The target was the plasmid maintenance system killer protein of Terriglobus roseus. Its site consisted mostly of helices and adjoining loops, with a hydrophobic patch, a cluster of acidic side chains and stretches of exposed backbone. The binder was a nanobody. All structures here were computed models, and the outcomes were predictions drawn from them rather than measurements.

Target sequence: MTWARLAINCAAAEQVNLSLTRVALHATVEGVIGSFRHAGLEKFFKSGSKAGIQPAHASRLELQLGVLNAAEGPEDMAVPGWKLHALQGKLRGHYAVSVNGNWRMVFAFDGTDAILVDYSDYH

Starting nanobody, the first parent sequence: QVKLEESGGGSVQAGGSLRLSCAASGHIDIFVRYGWFRQVPGKEREGVARILLRFSVIWYADSVRDRFTISQDNAKNTVYLQMNSLKLEDTAIYYCTLKQGYFFRDWPSWRVWGQGTQVTVSS

Numbering ran sequentially along each chain, without an antibody scheme. Each mutant was made from, and compared with, the parent sequence, meaning the best design up to that point.

## Mutant 1

This mutant combined Val57Thr in CDR2 with Lys99Arg and Arg111Tyr in CDR3. Val57 had rested against target Asp76 and Val79, Lys99 had hydrogen-bonded to the backbone of target Glu30, Gly31 and Ala70, and Arg111 had formed salt bridges with target Glu30 and Glu72.

The predicted effect on binding was unfavorable. No reliable pose emerged, although tyrosine's inability to balance the glutamates' charge was a plausible cause.

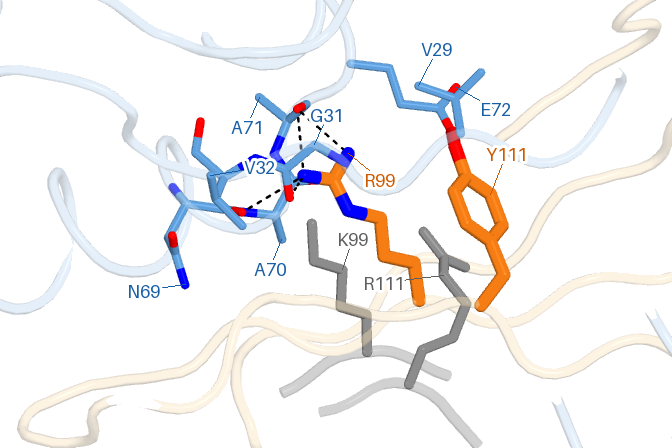
Lys99Arg and Arg111Tyr near target Gly31, Ala70 and Glu72, with old side chains gray, new ones orange and target residues blue. Only one of the repeated predictions is pictured each time, with dashes for its possible hydrogen bonds; the discussion ignores those that don't recur across predictions.

## Mutant 2

Here Lys99Arg and Arg111Tyr came with Ser109Gly. Ser109 had hydrogen-bonded to the backbone of target Gly31 and Asn69, near the backbone held by Lys99 and the glutamates held by Arg111.

This binder was predicted to bind much more weakly than the parent sequence. Its contacts were uncertain. Glycine lacks a hydroxyl and loosens loops, which may have compounded the loss of charge.

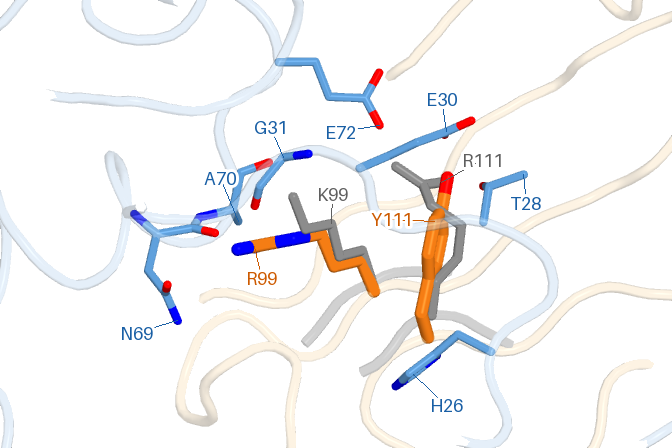
Lys99Arg and Arg111Tyr, overlaid on the parent pose beside target Glu30, Gly31 and Glu72.

## Mutant 3

The mutations were Arg50Gly, Asp106Ala, Ser109Val and Arg111Gln. Arg50 in CDR2 had paired with target Glu72, Glu75 and Asp76, Asp106 with target Lys46, and Arg111 with target Glu30 and Glu72. Ser109 had bonded to target backbone.

This form was expected to grip the target far less tightly. It could not be placed with confidence, but removing both arginines probably left the acidic cluster poorly compensated.

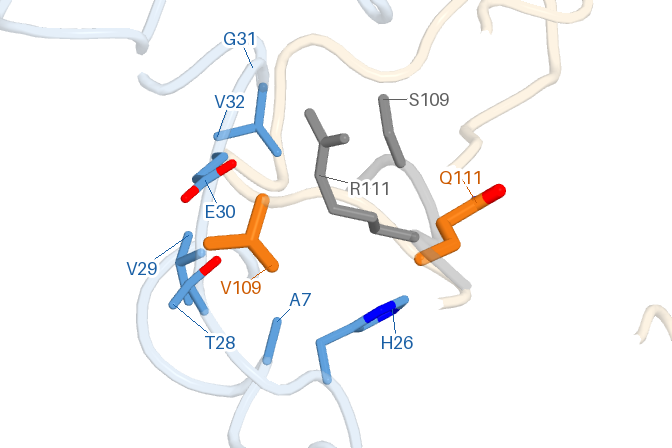
Ser109Val and Arg111Gln, overlaid on the parent pose beside target Thr28, Glu30 and Gly31.

## Mutant 4

Gly101Gln, Arg105Phe and Arg111Thr all fell in CDR3. Gly101 had grazed target Asn69, Arg105 had shared a main-chain hydrogen bond with target Phe45, and Arg111 had bridged target Glu30 and Glu72.

The mutant was modelled as a far worse binder than the parent sequence. Without a dependable pose, the loss of Arg111 remained a suspect, as did crowding by glutamine at position 101.

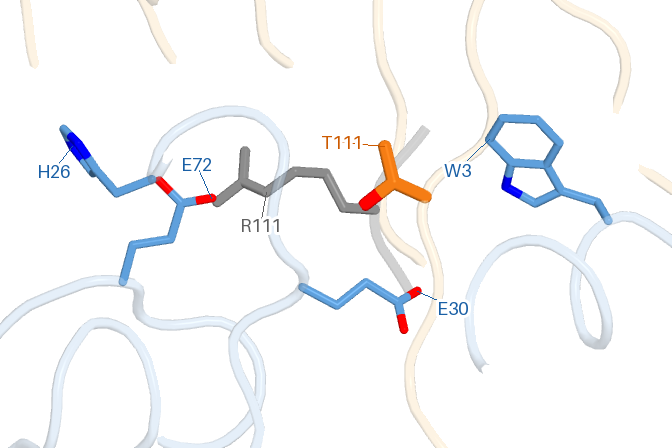
Arg111Thr with target His26, Glu30 and Glu72.

## Mutant 5

This mutant carried Pro108Asp, Ser109Thr and Arg111Lys. Pro108 had lightly contacted target Val32, while Ser109 had bonded to target backbone and Arg111 to the target's glutamates.

Against the parent sequence, these changes were predicted to leave a poorer binder, and its pose was unresolved. Keeping a hydroxyl and a positive charge did not suffice. Side-chain shape may have mattered, or target Glu30 may have repelled the new aspartate.

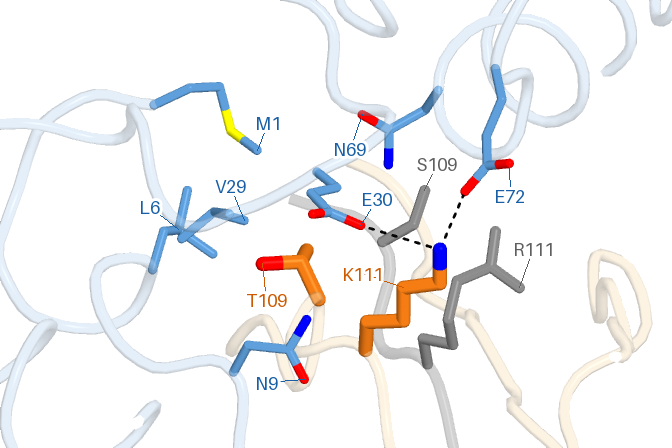
Ser109Thr and Arg111Lys with target Glu30, Asn69 and Glu72.

## Mutant 6

Phe31Thr in CDR1 accompanied Phe55Asn, Ser56Val and Val57Arg in CDR2. Phe31 had covered target Leu63 and Gly66, and Phe55 had lain against target Leu63, Val67, Val79 and Trp82. Ser56 had touched target Pro80, and Val57 target Asp76 and Val79.

The result was a loss of predicted affinity. No trustworthy contacts were available, but replacing aromatic rings with small polar groups probably left the hydrophobic patch less well buried.

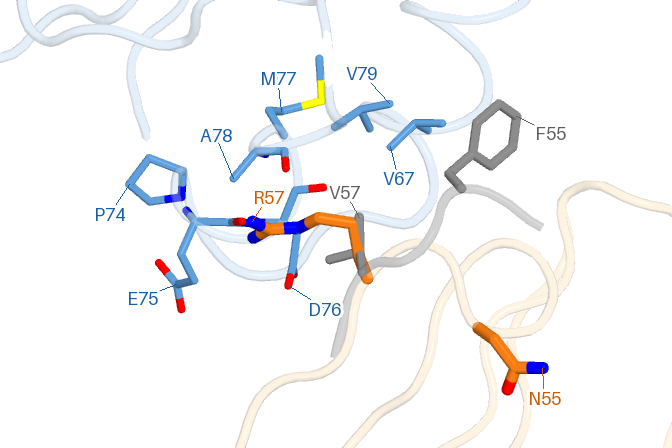
Val57Arg and Phe55Asn, overlaid on the parent pose beside target Val67, Asp76 and Val79.

## Mutant 7

Val57Tyr, Trp110His and Arg111Ala were made together. Val57 had sat against target Asp76 and Val79, Trp110 had made no consistent contact, and Arg111 had paired with target Glu30 and Glu72.

The computed effect was unfavorable for binding. The pose was uncertain, though alanine could not have kept the salt bridges, and tyrosine may have been too bulky for position 57.

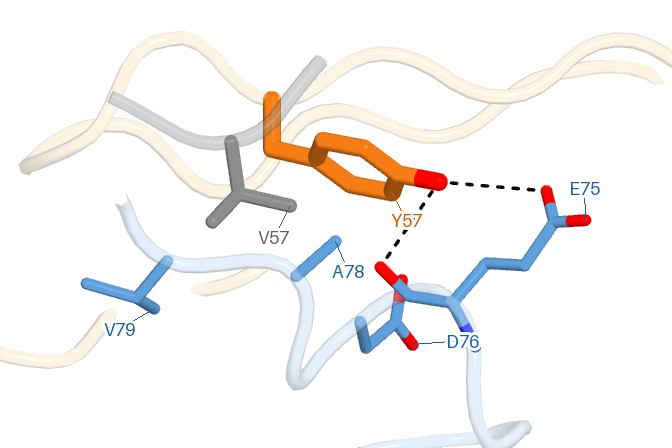
Val57Tyr with target Glu75, Asp76, Ala78 and Val79.

## Mutant 8

The mutations were Phe55Ser, Ser109Asp and Arg111Met. The original residues had engaged, respectively, the target's hydrophobic patch, its backbone at Gly31 and Asn69, and its Glu30 and Glu72 side chains.

This nanobody was predicted to bind far more weakly than the parent sequence. It had no settled pose. Plausibly it lost hydrophobic burial while also becoming more negative opposite an acidic surface.

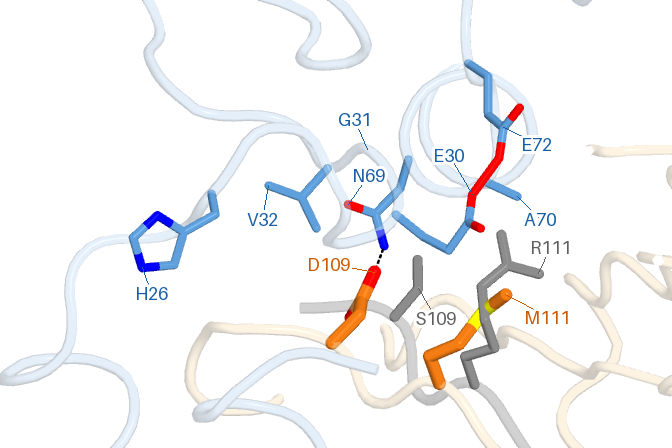
Ser109Asp and Arg111Met with target Glu30, Gly31, Asn69 and Glu72.

## Mutant 9

This mutant combined Leu52Val, Lys99Pro, Phe104Leu and Ser109Leu. Leu52 had touched target Val67, and Phe104 target Ser47, Gly48 and Glu62. Lys99 and Ser109 had both bonded to target backbone, including Gly31.

Its modelled grip on the target was much looser. The new contacts could not be established, but neither the proline at 99 nor the leucine at 109 could donate a side-chain hydrogen bond, which likely contributed.

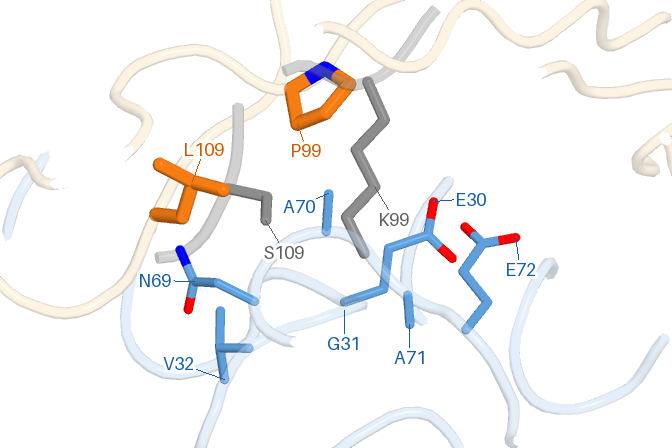
Lys99Pro and Ser109Leu with target Glu30, Gly31, Asn69 and Ala70.

## Mutant 10

Phe104Tyr, Arg105Gly and Pro108Ser altered the middle of CDR3. Phe104 had leaned on target Ser47, Gly48 and Glu62, Arg105 had bonded through its backbone to target Phe45, and Pro108 had brushed target Val32.

The mutant was predicted to be about as good a binder as the parent sequence, which was retained. In a shifted pose, Tyr104 met target Met1, Ser47 and Gly48. Gly105 only skimmed target Lys46, and Ser108 target Val32 and Asn69. This stretch seemed tolerant, perhaps helped by the ring kept at 104.

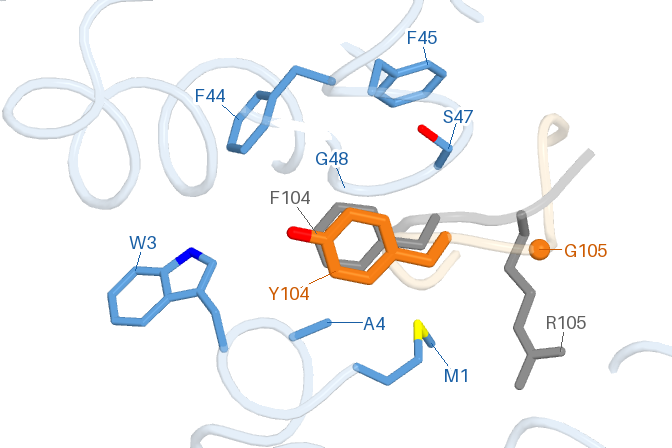
Phe104Tyr and Arg105Gly near target Met1, Phe45, Ser47 and Gly48, with the parent overlaid on the new pose.

## Mutant 11

The mutations were Arg33Asp, Leu52Pro, Phe104Asn and Pro108Gln. Arg33 in CDR1 had bonded to the backbone of target Ala70 and paired with target Asp76. Leu52 had contacted target Val67, Phe104 target Ser47, Gly48 and Glu62, and Pro108, marginally, target Val32.

Together they were predicted to make a poorer binder than the parent sequence. With no credible pose, possible causes included an aspartate facing the acidic cluster, a proline distorting CDR2 and the missing ring at 104.

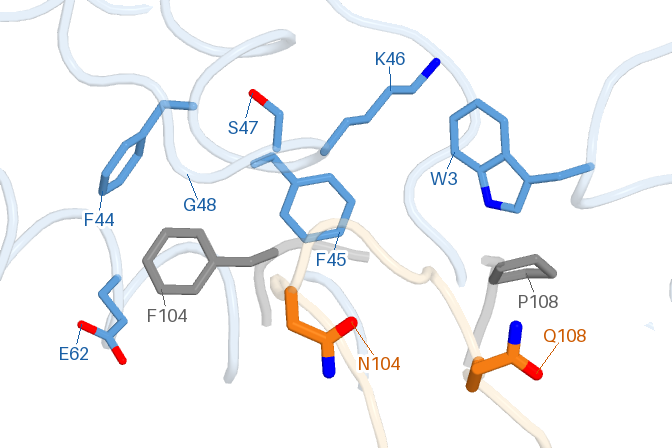
Phe104Asn and Pro108Gln, overlaid on the parent pose beside target Phe45, Ser47 and Glu62.

## Mutant 12

This mutant carried Phe103Ile, Asp106Arg, Pro108Ser and Trp110Ser. Phe103 had nestled among target Phe44, Phe45, Glu62 and Leu65, and Asp106 had formed a salt bridge with target Lys46. Pro108 had grazed target Val32, and Trp110 had lacked a stable partner.

Predicted affinity stayed about level, and the parent sequence was kept. The pose moved, with Ile103 against target Phe45, Glu62 and Leu65 and the Ser108 backbone bonded to target Asn69. Arg106 and Ser110 made no lasting contact. The Lys46 salt bridge therefore appeared dispensable, and an aliphatic side chain seemed adequate at 103.

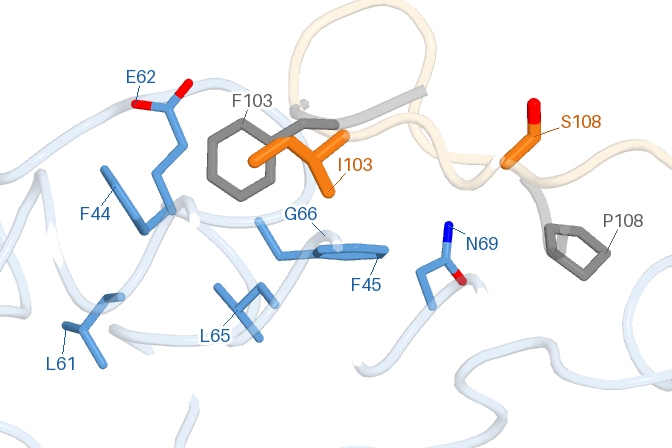
Phe103Ile and Pro108Ser with target Phe45, Glu62, Leu65 and Asn69.

## Mutant 13

Val57Ile, Lys99Asn and Asp106Leu came together. Val57 had touched target Asp76 and Val79, Lys99 had reached the backbone of target Glu30, Gly31 and Ala70, and Asp106 had paired with target Lys46.

The expected effect on binding was unfavorable, and the pose was ambiguous. Because mutant 12 had tolerated losing Asp106, the short, neutral asparagine at 99 was a likelier cause, though Val57Ile could not be excluded.

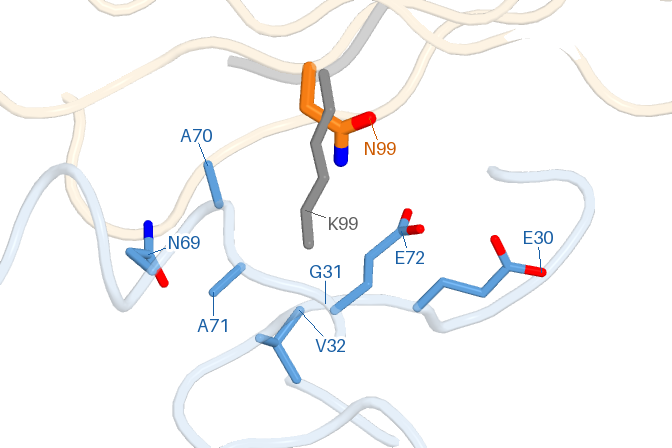
Lys99Asn, overlaid on the parent pose beside target Glu30, Gly31 and Ala70.

## Mutant 14

The mutations were Lys99Arg, Gly101Ala, Phe103Ile and Pro108Ser. Lys99 had bonded to the backbone of target Glu30, Gly31 and Ala70, and Phe103 had contacted target Phe44, Phe45, Glu62 and Leu65. Gly101 and Pro108 had just reached target Asn69 and Val32, respectively.

This binder was predicted to bind far more strongly and became the parent sequence, carrying all four mutations forward. In a shifted pose, Arg99 bonded to the backbone of target Gly31, Asn69 and Ala71, and Ala101 fitted against target Asn69 and Ala70. Ile103 and Ser108 repeated their contacts from mutant 12, while binder Trp107 settled onto target Phe45 and Lys46.

Arginine's broad hydrogen-bonding group and alanine's added methyl may have improved the fit, but no mutation was tested alone. The result also suggested that Lys99Arg had not been the main problem in mutants 1 and 2.

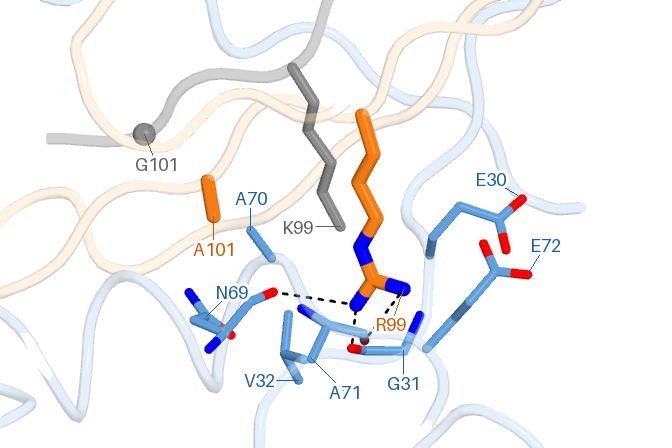
Lys99Arg and Gly101Ala with target Gly31, Asn69, Ala70 and Ala71.

## Mutant 15

Phe104Ile, Asp106Asn, Ser109His and Val112Gln were made on the new parent sequence. There, Phe104 had contacted target Phe44, Ser47, Gly48 and Glu62 and shared a backbone hydrogen bond with target Phe45. Asp106 had lacked a steady partner, Ser109 had skimmed the target around Glu30 and Asn69, and Val112 had touched target Ala27.

This form was predicted to hold the target far less tightly. The pose changed, leaving Ile104 against only target Phe45, His109 against target Asn69, and Asn106 and Gln112 unengaged. Binder Ala101, Tyr102 and Ser108 lost their interactions with Asn69, possibly because the bulky histidine displaced the loop.

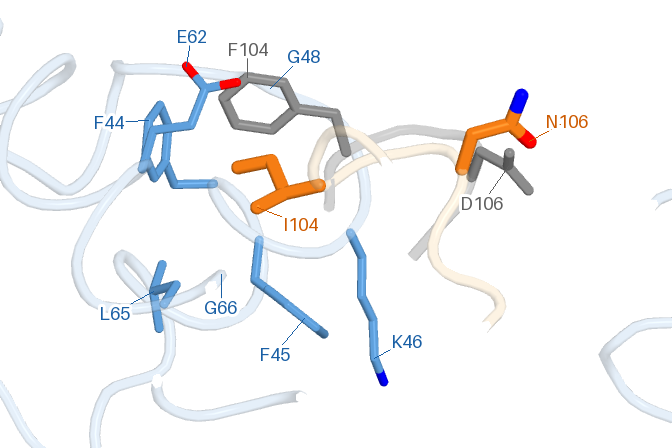
Phe104Ile and Asp106Asn with target Phe44, Phe45, Lys46 and Glu62.

## Mutant 16

Arg33Ile and Tyr34Met in CDR1 accompanied Val57Thr. In the parent sequence, Arg33 had bonded to the backbone of target Ala70 and paired with target Glu72. Tyr34 had made no regular contact, and Val57 had rested on target Asp76 and Val79.

The mutant was modelled as a far better binder and became the parent sequence. The pose shifted, placing Ile33 against target Ala70, while Met34 remained unengaged. Thr57 kept valine's contacts, added target Ala78 and hydrogen-bonded to the backbone of target Asp76. Binder Arg99 gained a salt bridge with target Glu30, and binder Arg50 lost its bridge to target Glu75.

Threonine may have helped by offering a hydroxyl in a valine-like shape. Its share was not isolated, however, and it had not rescued mutant 1, which lacked Arg111.

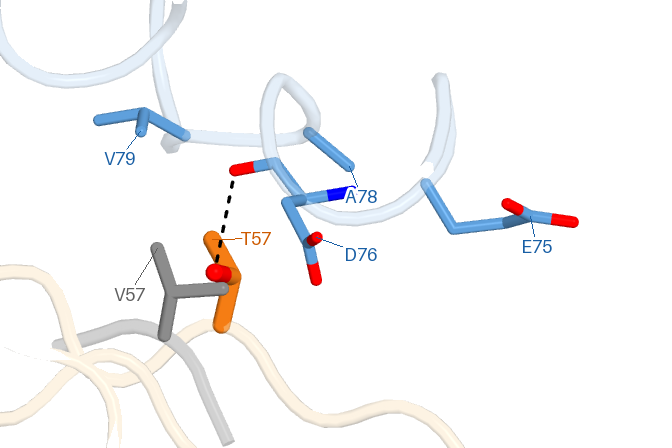
Val57Thr with target Glu75, Asp76, Ala78 and Val79.

## What the predictions favored

Mutant 16 was the best design overall, with far stronger predicted binding than the start and a confidently modelled interface. It carried Arg33Ile, Tyr34Met, Val57Thr, Lys99Arg, Gly101Ala, Phe103Ile and Pro108Ser.

Final sequence: QVKLEESGGGSVQAGGSLRLSCAASGHIDIFVIMGWFRQVPGKEREGVARILLRFSTIWYADSVRDRFTISQDNAKNTVYLQMNSLKLEDTAIYYCTLRQAYIFRDWSSWRVWGQGTQVTVSS

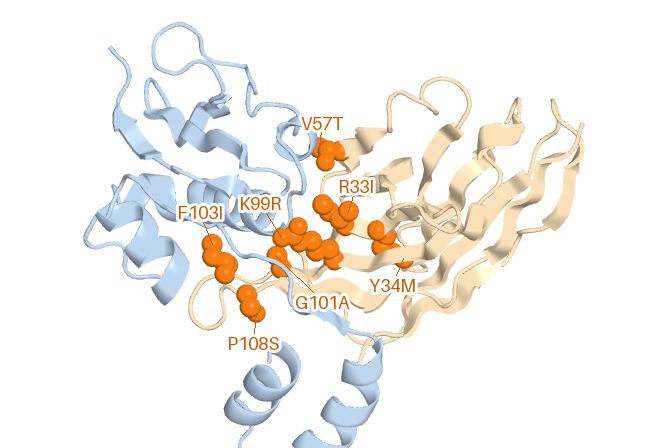
The whole final complex, with the target pale blue, the binder pale orange and side chains that differ from the start as orange spheres.

Since mutations always came in groups, preferences at single positions were inferences. The predictions favored arginines at binder positions 50, 99 and 111, facing the acidic region of target Glu30, Glu72 and Asp76, with Arg99 also bonding to exposed backbone. They favored hydrophobic Phe31, Leu52 and Phe55 over the patch around target Val67, and Ile103, Phe104 and Trp107 around target Phe45. Small side chains suited the close approaches: alanine at 101, and hydroxyl-bearing Thr57 and Ser109 against target backbone. Positions 105, 106, 108 and 110 tolerated some change, and position 33 did not need a charge.

Every mutant that replaced Arg111 or Ser109 was predicted to bind more weakly, even with conservative substitutions. The predictions also argued against short side chains at 99, small polar residues over the hydrophobic patch, losing the aromatic ring at 104, and adding negative charge opposite the target's acidic residues.